Editing a nanobody against a PaaI family thioesterase

The target, a PaaI family thioesterase from Syntrophomonadaceae: MNSGVNEKLFVLIRDSISKTPFYNLLGLTLNELGPGFAEIGIVTRPEHTNPLGLIHGGVYMAMADAAMGNAVRSLGVKAVTVECSTSLIAASGLNEKMVAQGKVLKAGKSLFFVEASLFCGDKLIAHSKGTFYKAGDIDI

The starting binder, a 116-residue nanobody: QLQLVESGGGLVQAGGSLRLSCTASGSTGSMGWFRQGPGKEREFVAVISRNGFFIYYVDSVKGRFTISRDNAKNTLYLQMNSLKSEDTAVYYCAARSYDAPDELYWGKGTRVTVSS

In silico complex, binder last:
């Protein structure tokens, strides 16, 4: 869903996410993009588990980084992660839909302050904050 | 299949107000309003996330329109104030399914006509 992003930028970001090998490895999808907002989705699979059979903490962290990073990209910015700090609040099961909602809190000239909230249904399962550095503008 | 039904469209004088409603047949993620003016392509108007943490308006309606939702009633609202002739359009409700967030659904639209 395009929630107010320039159409050419929306298509570029959507296509870029669909072609990113790491996102394809995990099965991440773009559900929604708005100015300073992104929602990333996943359906949990056995490949997402840790040795205990729980969803690996790295999956939550990857979803949070993707949601926050693409929220910055929705403002027309090439961005690199400086910091991603994630609190893992609750476990999730297999064959469940998880979402990460990224929101830009502050768009500075060089630094972007971002948060993400991760949900399974209405249940908050993780929360993250991040700082991103502007590496350039996205050409459209 | 998620069903969306808009209401509250009509004829109004410039400077007047209308409130649009959209009722969904089930739980939704983000919901939004789009509009199509005469001889124009459909354009984005406003969006609200399920929890209300993300709200965004197109610049042409900012400060005049207010989007809101009532999740208990599965209902989306658009309060339209200080209406202009350029706001004349068919207004469409859009929603993402709560259970299938990648699925996008559209209402049939409600007509708003702003007369001078």
């Amino acid at each position: 869903m395009n929630s107010g992003v320039n159409e050419k930028l929306f298509v570029l970001i959507r296509d870029s996410i669909s072609k990113t090998p790491f996102y394809n490895l995990l099965g991440l999808t773009l559900n929604e993009l708005g100015p300073g907002f992104a929602e990333i989705g996943i359906v949990t699979r056995p490949e997402h588990t840790n040795p205990l059979g729980l969803i690996h903490g790295g999956v939550y962290m990857a979803m949070a980084d993707a949601a926050m990073g693409n929220a910055v990209r929705s403002l027309g910015v090439k961005a690199v992660t400086v910091e991603c700090s994630t609190s893992l609040i609750a476990a999730s099961g297999l064959n469940e839909k998880m979402v990460a909602q990224g929101k830009v809190l502050k768009a500075g000239k060089s630094l972007f302050f971002v948060e993400a909230s991760l949900f399974c249904g209405d249940k908050l399962i993780a929360h993250s904050k991040g700082t991103f550095y502007k590496a350039g503008d996205i050409d459209i | 299949q998620l069903q969306l039904v808009e209401s509250g469209g009509g004829l109004v004088q410039a400077g007047g107000s209308l409130r649009l409603s959209c009722t969904a047949s089930g739980s939704t993620g983000s919901m939004g309003w789009f509009r199509q003016g005469p001889g124009k392509e459909r354009e984005f108007v406003a969006v609200i996330s399920r929890n209300g943490f993300f709200i965004y308006y197109v610049d042409s309606v900012k400060g005049r329109f207010t989007i809101s939702r009532d999740n208990a009633k599965n209902t989306l609202y658009l309060q339209m104030n200080s209406l202009k002739s350029e706001d004349t359009a068919v207004y469409y409700c859009a929603a993402r399914s709560y259970d299938a967030p990648d699925e996008l659904y559209w209402g049939k639209g409600t007509r708003v006509t702003v007369s001078s």

The site spans several target strands and neighbouring loops, including the N-terminal Met1 to Gly4, aromatic Phe37 and acidic Glu32 and Glu39. Numbering is sequential along each chain and follows no antibody scheme. All structures and changes in binding are computed, not measured. Each mutant is made from the best design so far, called the parent, and its edits carry forward only if it replaces that parent.

1. Q: Binder Ala100 grazes target Lys97. Is A100Q a gain or a loss for binding? A: Seemingly neither; the prediction is a wash. Glutamine also only brushes Lys97, apparently adding nothing in this parent.

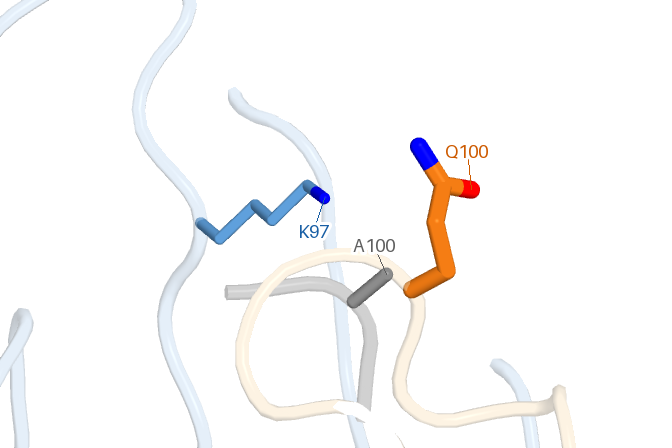
A100Q beside target Lys97, with the old side chain gray, the new one orange and the target blue. Only one of the repeated predictions is pictured each time, with dashes for its possible hydrogen bonds; the text follows the consensus of the predictions, so the two can differ.

2. Q: Binder Gly32 lightly touches target Met1. Is the binder improved by G32W? A: It appears not; predicted binding worsens greatly. No reliable pose emerges, perhaps because a bulky indole cannot fit where there was no side chain.

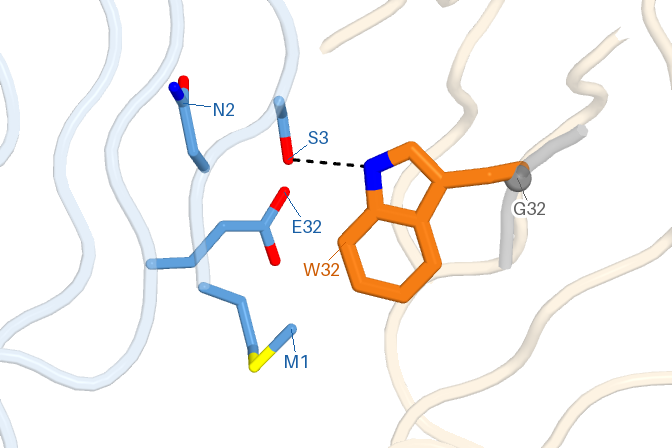
G32W with target Met1, Asn2, Ser3 and Glu32.

3. Q: Binder Asn51 grazes target Phe119, Phe53 makes a backbone hydrogen bond to target Lys103, and Arg96 lies against target Met1, Asn31 and Glu32, forming salt bridges with Glu32 and Glu39. Are N51Y, F53I and R96S together an upgrade? A: No, they are a large predicted downgrade. The mutant cannot be placed with confidence. Losing the salt bridges is a plausible cause, but no edit is tested alone.

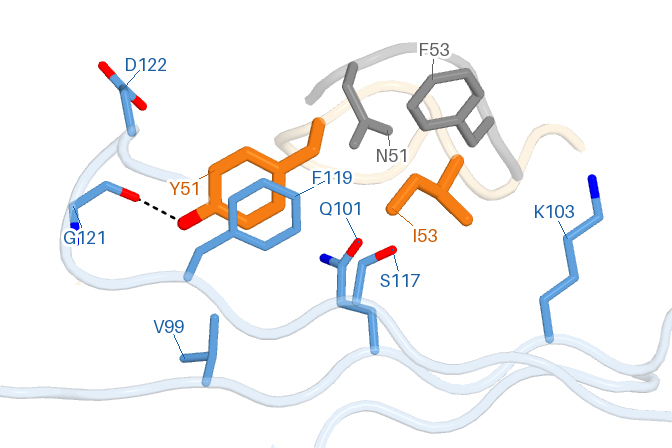
N51Y and F53I near target Gln101, Lys103 and Phe119.

4. Q: Binder Phe53 and Asp99 make backbone hydrogen bonds to target Lys103 and Lys97 respectively, and Ala100 skims that Lys97. Do F53R, D99I and A100Y bring a gain or a loss? A: A loss, as modelled. Arg53 trades its backbone bond for a salt bridge with target Glu115, while the other two positions keep their contacts. Binder Phe54 loses target Gly34 and Tyr56 loses target Gly4, which may outweigh the new charge pair.

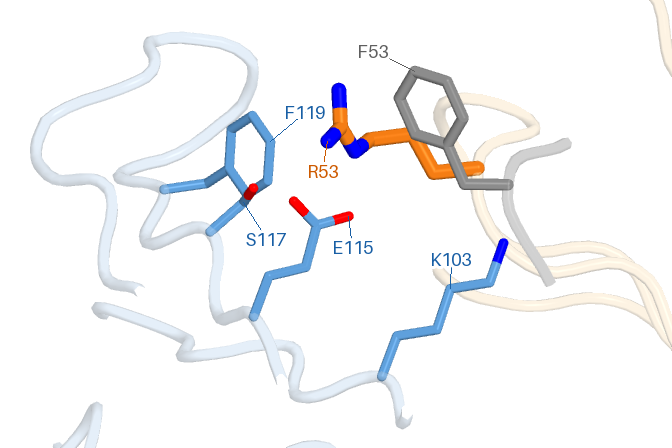
F53R with target Lys103, Glu115, Ser117 and Phe119.

5. Q: Binder Asp99 meets target Lys97 through a backbone hydrogen bond. Does D99S improve the binder? A: It appears so; predicted binding improves, and this mutant becomes the parent. Serine keeps the same bond, so contacts do not explain the gain. Shedding a negative charge near a partly acidic site might help.

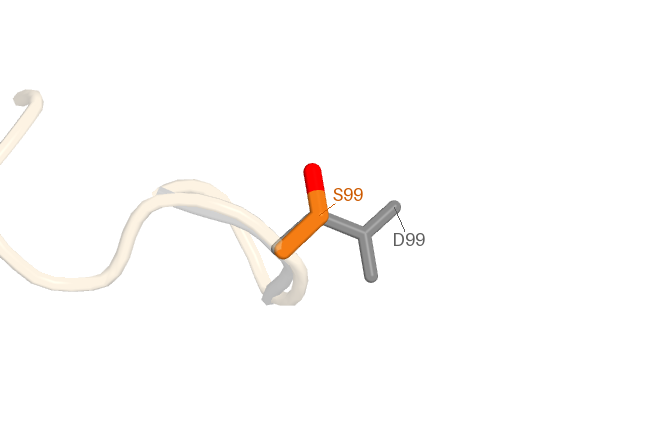
D99S, with no target residue close enough to draw.

6. Q: Binder Phe54 rests on target Gly34 and Phe37. Is F54L an upgrade over the parent? A: No, it is a steep computed downgrade. The pose becomes uncertain, suggesting that branched leucine cannot replace a flat ring against glycine and another aromatic ring.

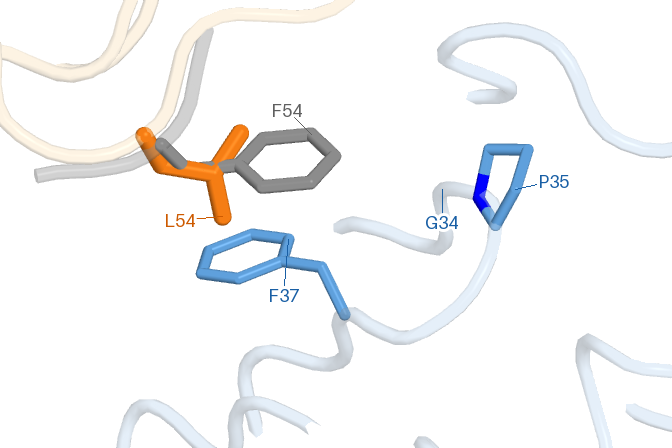
F54L laid onto the parent's pose, with target Gly34, Pro35 and Phe37.

7. Q: Binder Gly52 has no steady target contact, Ala100 brushes target Lys97, and Asp102 grazes target Asn31 and Lys97. Are G52E, A100Q and D102P a gain or a loss? A: A predicted gain, and all three enter the parent. Gln100 hydrogen-bonds to target Thr29 and Asn31 and lies against Gly41, Ile42, Val43 and Lys97. Pro102 rests on target Asn31, while Glu52 finds no steady partner. Binder Asn51 gains a hydrogen bond to target Gln101, Arg96 leaves target Asn31, and Tyr98 loses its packing on target Gly121 and its bond to the Asp122 backbone. Since A100Q alone changed little earlier, its new surroundings, perhaps a loop stiffened by proline, probably help it settle.

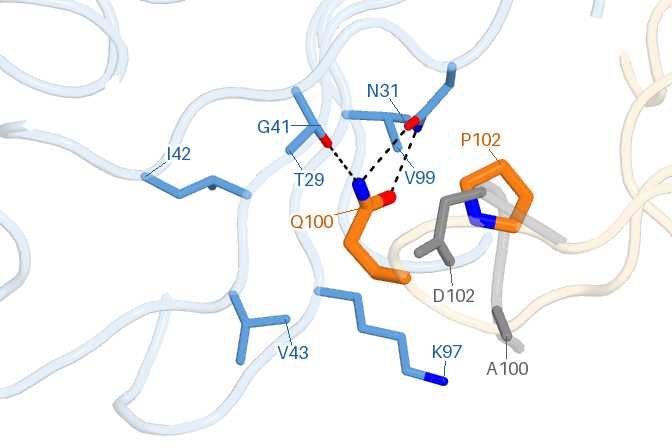
A100Q and D102P near target Thr29, Asn31, Val43 and Lys97.

8. Q: Binder Phe54 still covers target Gly34 and Phe37. Is the binder improved by F54Y? A: It appears not; predicted binding hardly changes. Tyrosine preserves the packing and adds a hydrogen bond to the backbone of target Pro35, which may only repay the cost of taking its hydroxyl out of water.

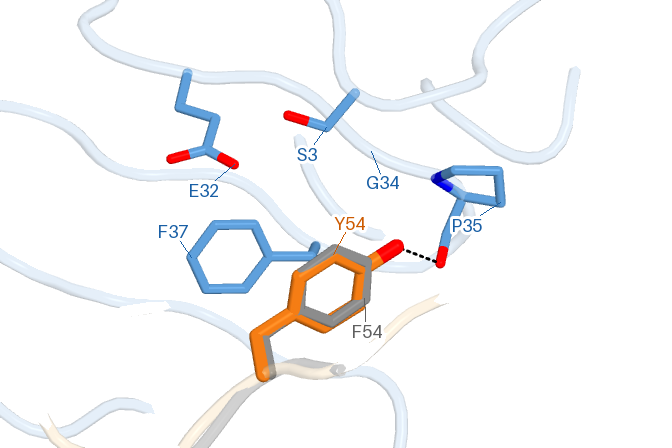
F54Y near target Gly34, Pro35 and Phe37.

9. Q: Binder Gln100 bonds to target Thr29 and Asn31 and contacts Gly41 to Val43 and Lys97. Is the reversal Q100A an upgrade? A: No, it is a predicted downgrade. Alanine reaches only Lys97. This single edit shows that glutamine contributes in the current loop, probably through its length and its amide.

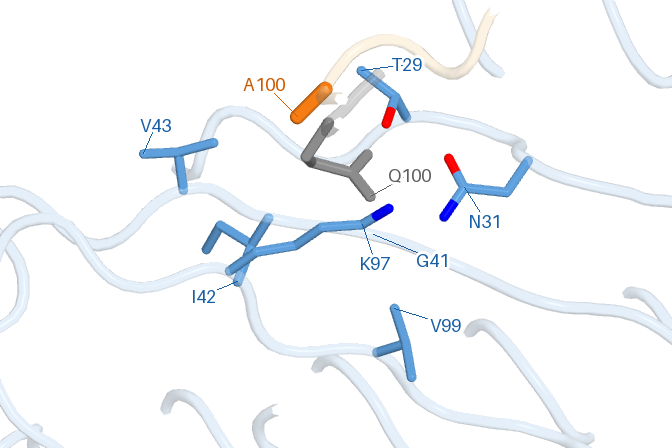
Q100A near target Thr29, Asn31, Val43 and Lys97.

10. Q: Binder Val47 sits against target Ser3. Is V47Y a gain or a loss? A: A heavy loss, by prediction. No convincing pose is found; the space probably suits a compact side chain and cannot take a ring.

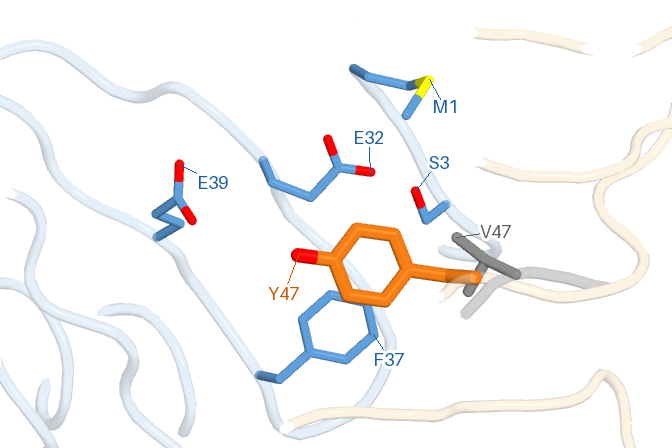
V47Y near target Met1, Ser3 and Phe37.

11. Q: Binder Tyr56 lies over target Gly4 and Pro35. Does Y56K improve the binder? A: It appears not; computed binding is far worse. Lysine only skims Pro35. A flexible, charged chain likely lacks the broad face that fits glycine and proline.

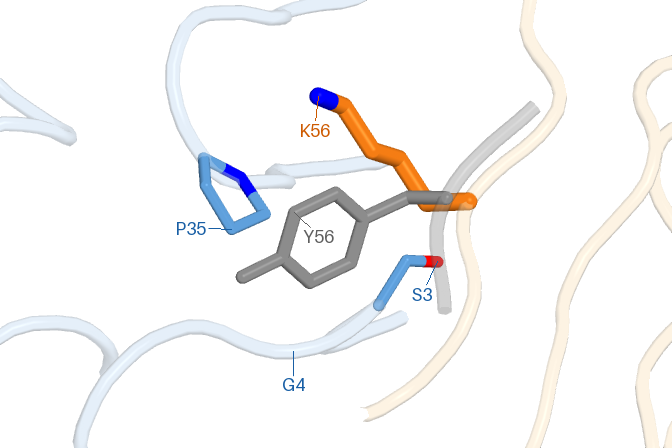
Y56K with target Ser3, Gly4 and Pro35.

12. Q: Binder Pro101 lightly touches target Thr29 and Asn31. Is P101L an upgrade? A: No, it is a modelled downgrade. Leucine leans on target Lys97, while binder Gln100 loses its bonds to target Thr29 and Asn31 and its contact with Gly41. Proline may serve mainly to shape the loop.

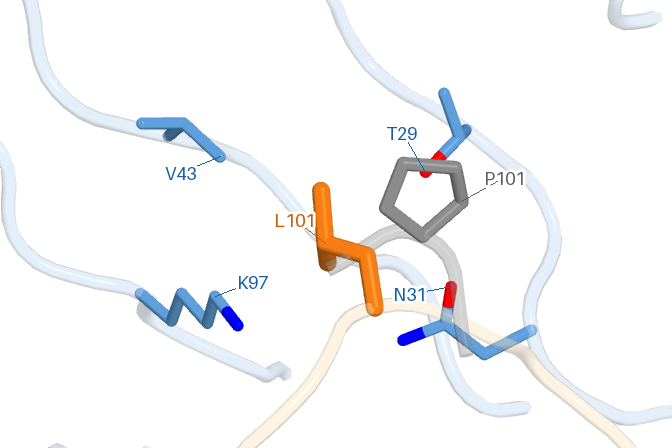
P101L with target Thr29, Asn31, Val43 and Lys97.

13. Q: Binder Ser49 makes no lasting target contact. Is S49T a gain or a loss? A: A predicted gain, giving a new parent. Threonine reaches target Phe37, and binder Phe54 picks up target Pro35. The added methyl group probably fills a small gap.

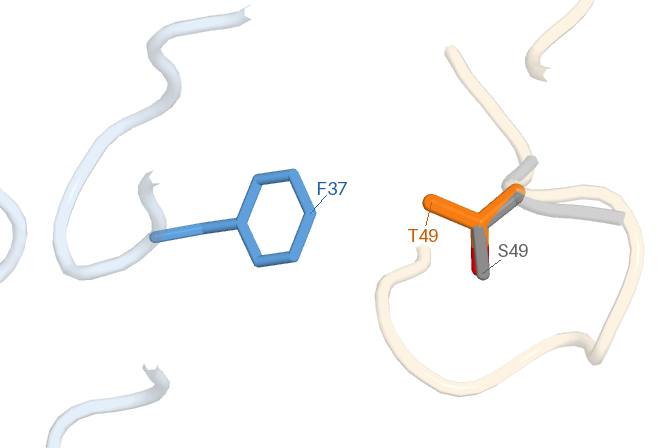
S49T beside target Phe37.

14. Q: Binder Arg96 touches target Met1 and Glu32 and forms salt bridges with Glu32 and Glu39. Is the binder improved by R96Y? A: It appears not; predicted binding falls sharply. Tyrosine packs against target Met1 and Asn31 and hydrogen-bonds to their backbones, but this seems a poor substitute for a positive charge beside two carboxylates.

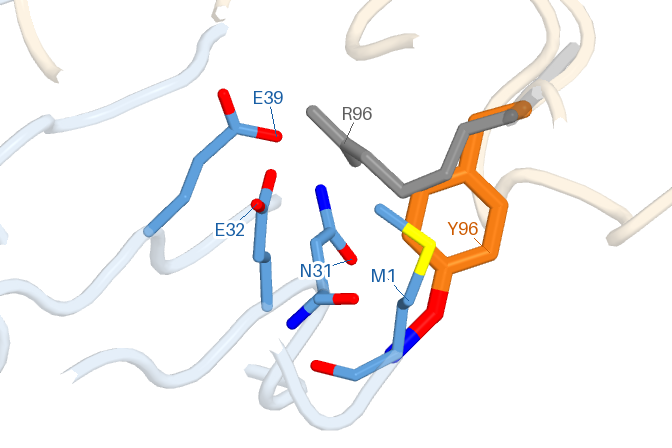
R96Y with target Met1, Asn31, Glu32 and Glu39.

15. Q: Binder Ser30 hydrogen-bonds to target Glu32. Is S30H an upgrade? A: No, it is a large computed downgrade. Histidine presses on Glu32 and bonds to target Glu39 instead, while binder Phe54 loses target Pro35. The larger side chain may disturb the fit around the acidic pair.

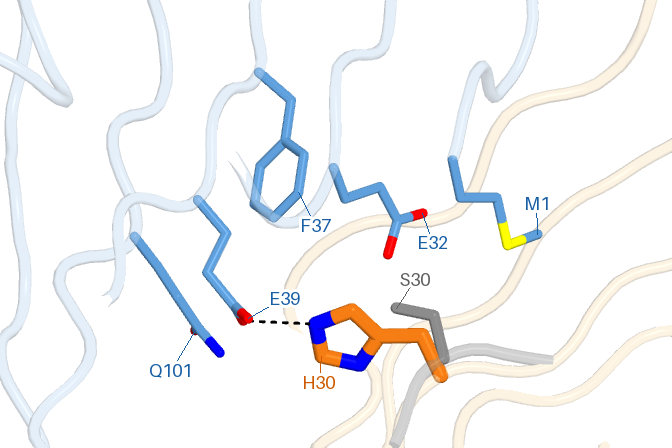
S30H near target Glu32, Phe37 and Glu39.

16. Q: Binder Pro102 rests on target Asn31. Is P102G a gain or a loss? A: Seemingly neither; predicted binding is about level, so proline stays. Glycine just grazes Asn31, and binder Gln100 loses its two hydrogen bonds and its contact with target Gly41. Binder Tyr98 gains packing on target Asp122 and a bond to its backbone, which may compensate.

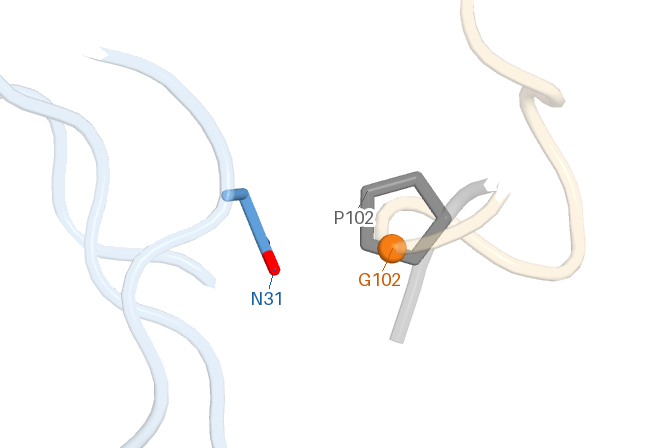
P102G beside target Asn31.

17. Q: Binder Tyr98 hydrogen-bonds to target Asp122. Does Y98L improve the binder? A: It appears so; modelled binding improves, and the edit joins the parent. Leucine gives up that bond and merely brushes target Lys97, so the contacts leave the gain unexplained.

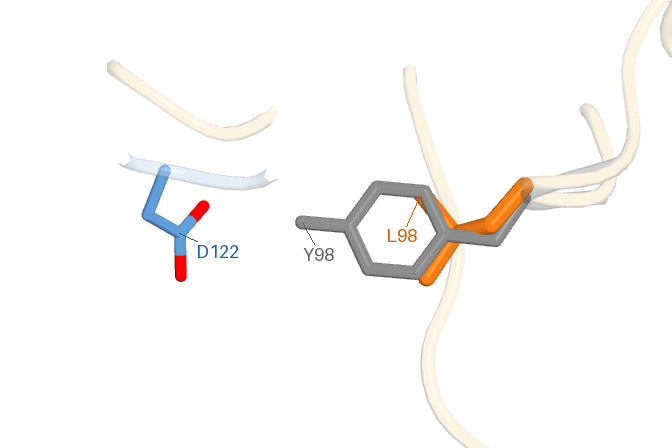
Y98L beside target Asp122.

18. Q: Binder Phe54 now covers target Gly34, Pro35 and Phe37. Is F54L an upgrade over this parent? A: No, it is again a large predicted downgrade. Leucine keeps Phe37 and reaches target Lys103 but leaves Gly34 and Pro35. Binder Thr49 and Phe53 lose target Phe37, and Phe53 loses its backbone bond. New contacts form between Phe53 and target Ser117, Tyr56 and target Phe37, and Leu98 and target Lys97. The ring at 54 probably holds this whole patch in register.

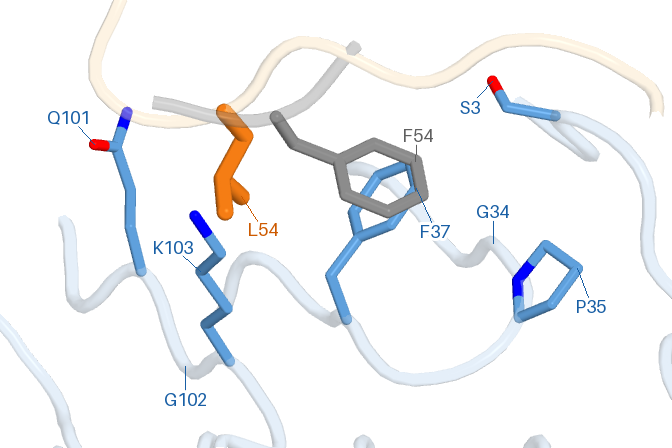
F54L near target Gly34, Pro35, Phe37 and Lys103.

The best design is mutant 17, which carries S49T, G52E, Y98L, D99S, A100Q and D102P. It is predicted to bind far better than the start, with a confidently modelled interface.

Its sequence: QLQLVESGGGLVQAGGSLRLSCTASGSTGSMGWFRQGPGKEREFVAVITRNEFFIYYVDSVKGRFTISRDNAKNTLYLQMNSLKSEDTAVYYCAARSLSQPPELYWGKGTRVTVSS

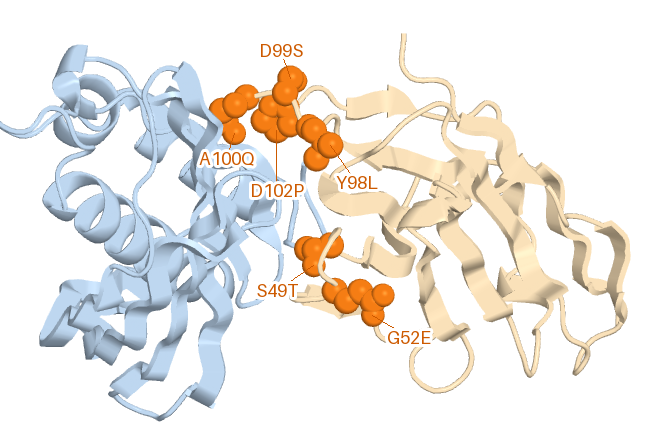
The final complex, with the target pale blue, the binder pale orange and side chains that differ from the start as orange spheres.

At the target's acidic pair, Glu32 and Glu39, the predictions favor a positive charge from binder Arg96 and a small hydrogen-bond donor, Ser30. Over target Gly4, Gly34, Pro35 and Phe37 they favor aromatic faces, with phenylalanine or tyrosine at binder position 54 and tyrosine at 56, supported by compact Val47 and Thr49. Toward target Thr29 and Asn31 they favor binder Gln100 in a suitable loop, with proline at 101 and either proline or glycine at 102. Binder Leu98 and Ser99 are also preferred, for reasons the contacts do not reveal. The predictions argue against bulky replacements at binder positions 30, 32 and 47, losing the rings at 54 and 56, and trading the charge at 96 for neutral hydrogen bonds.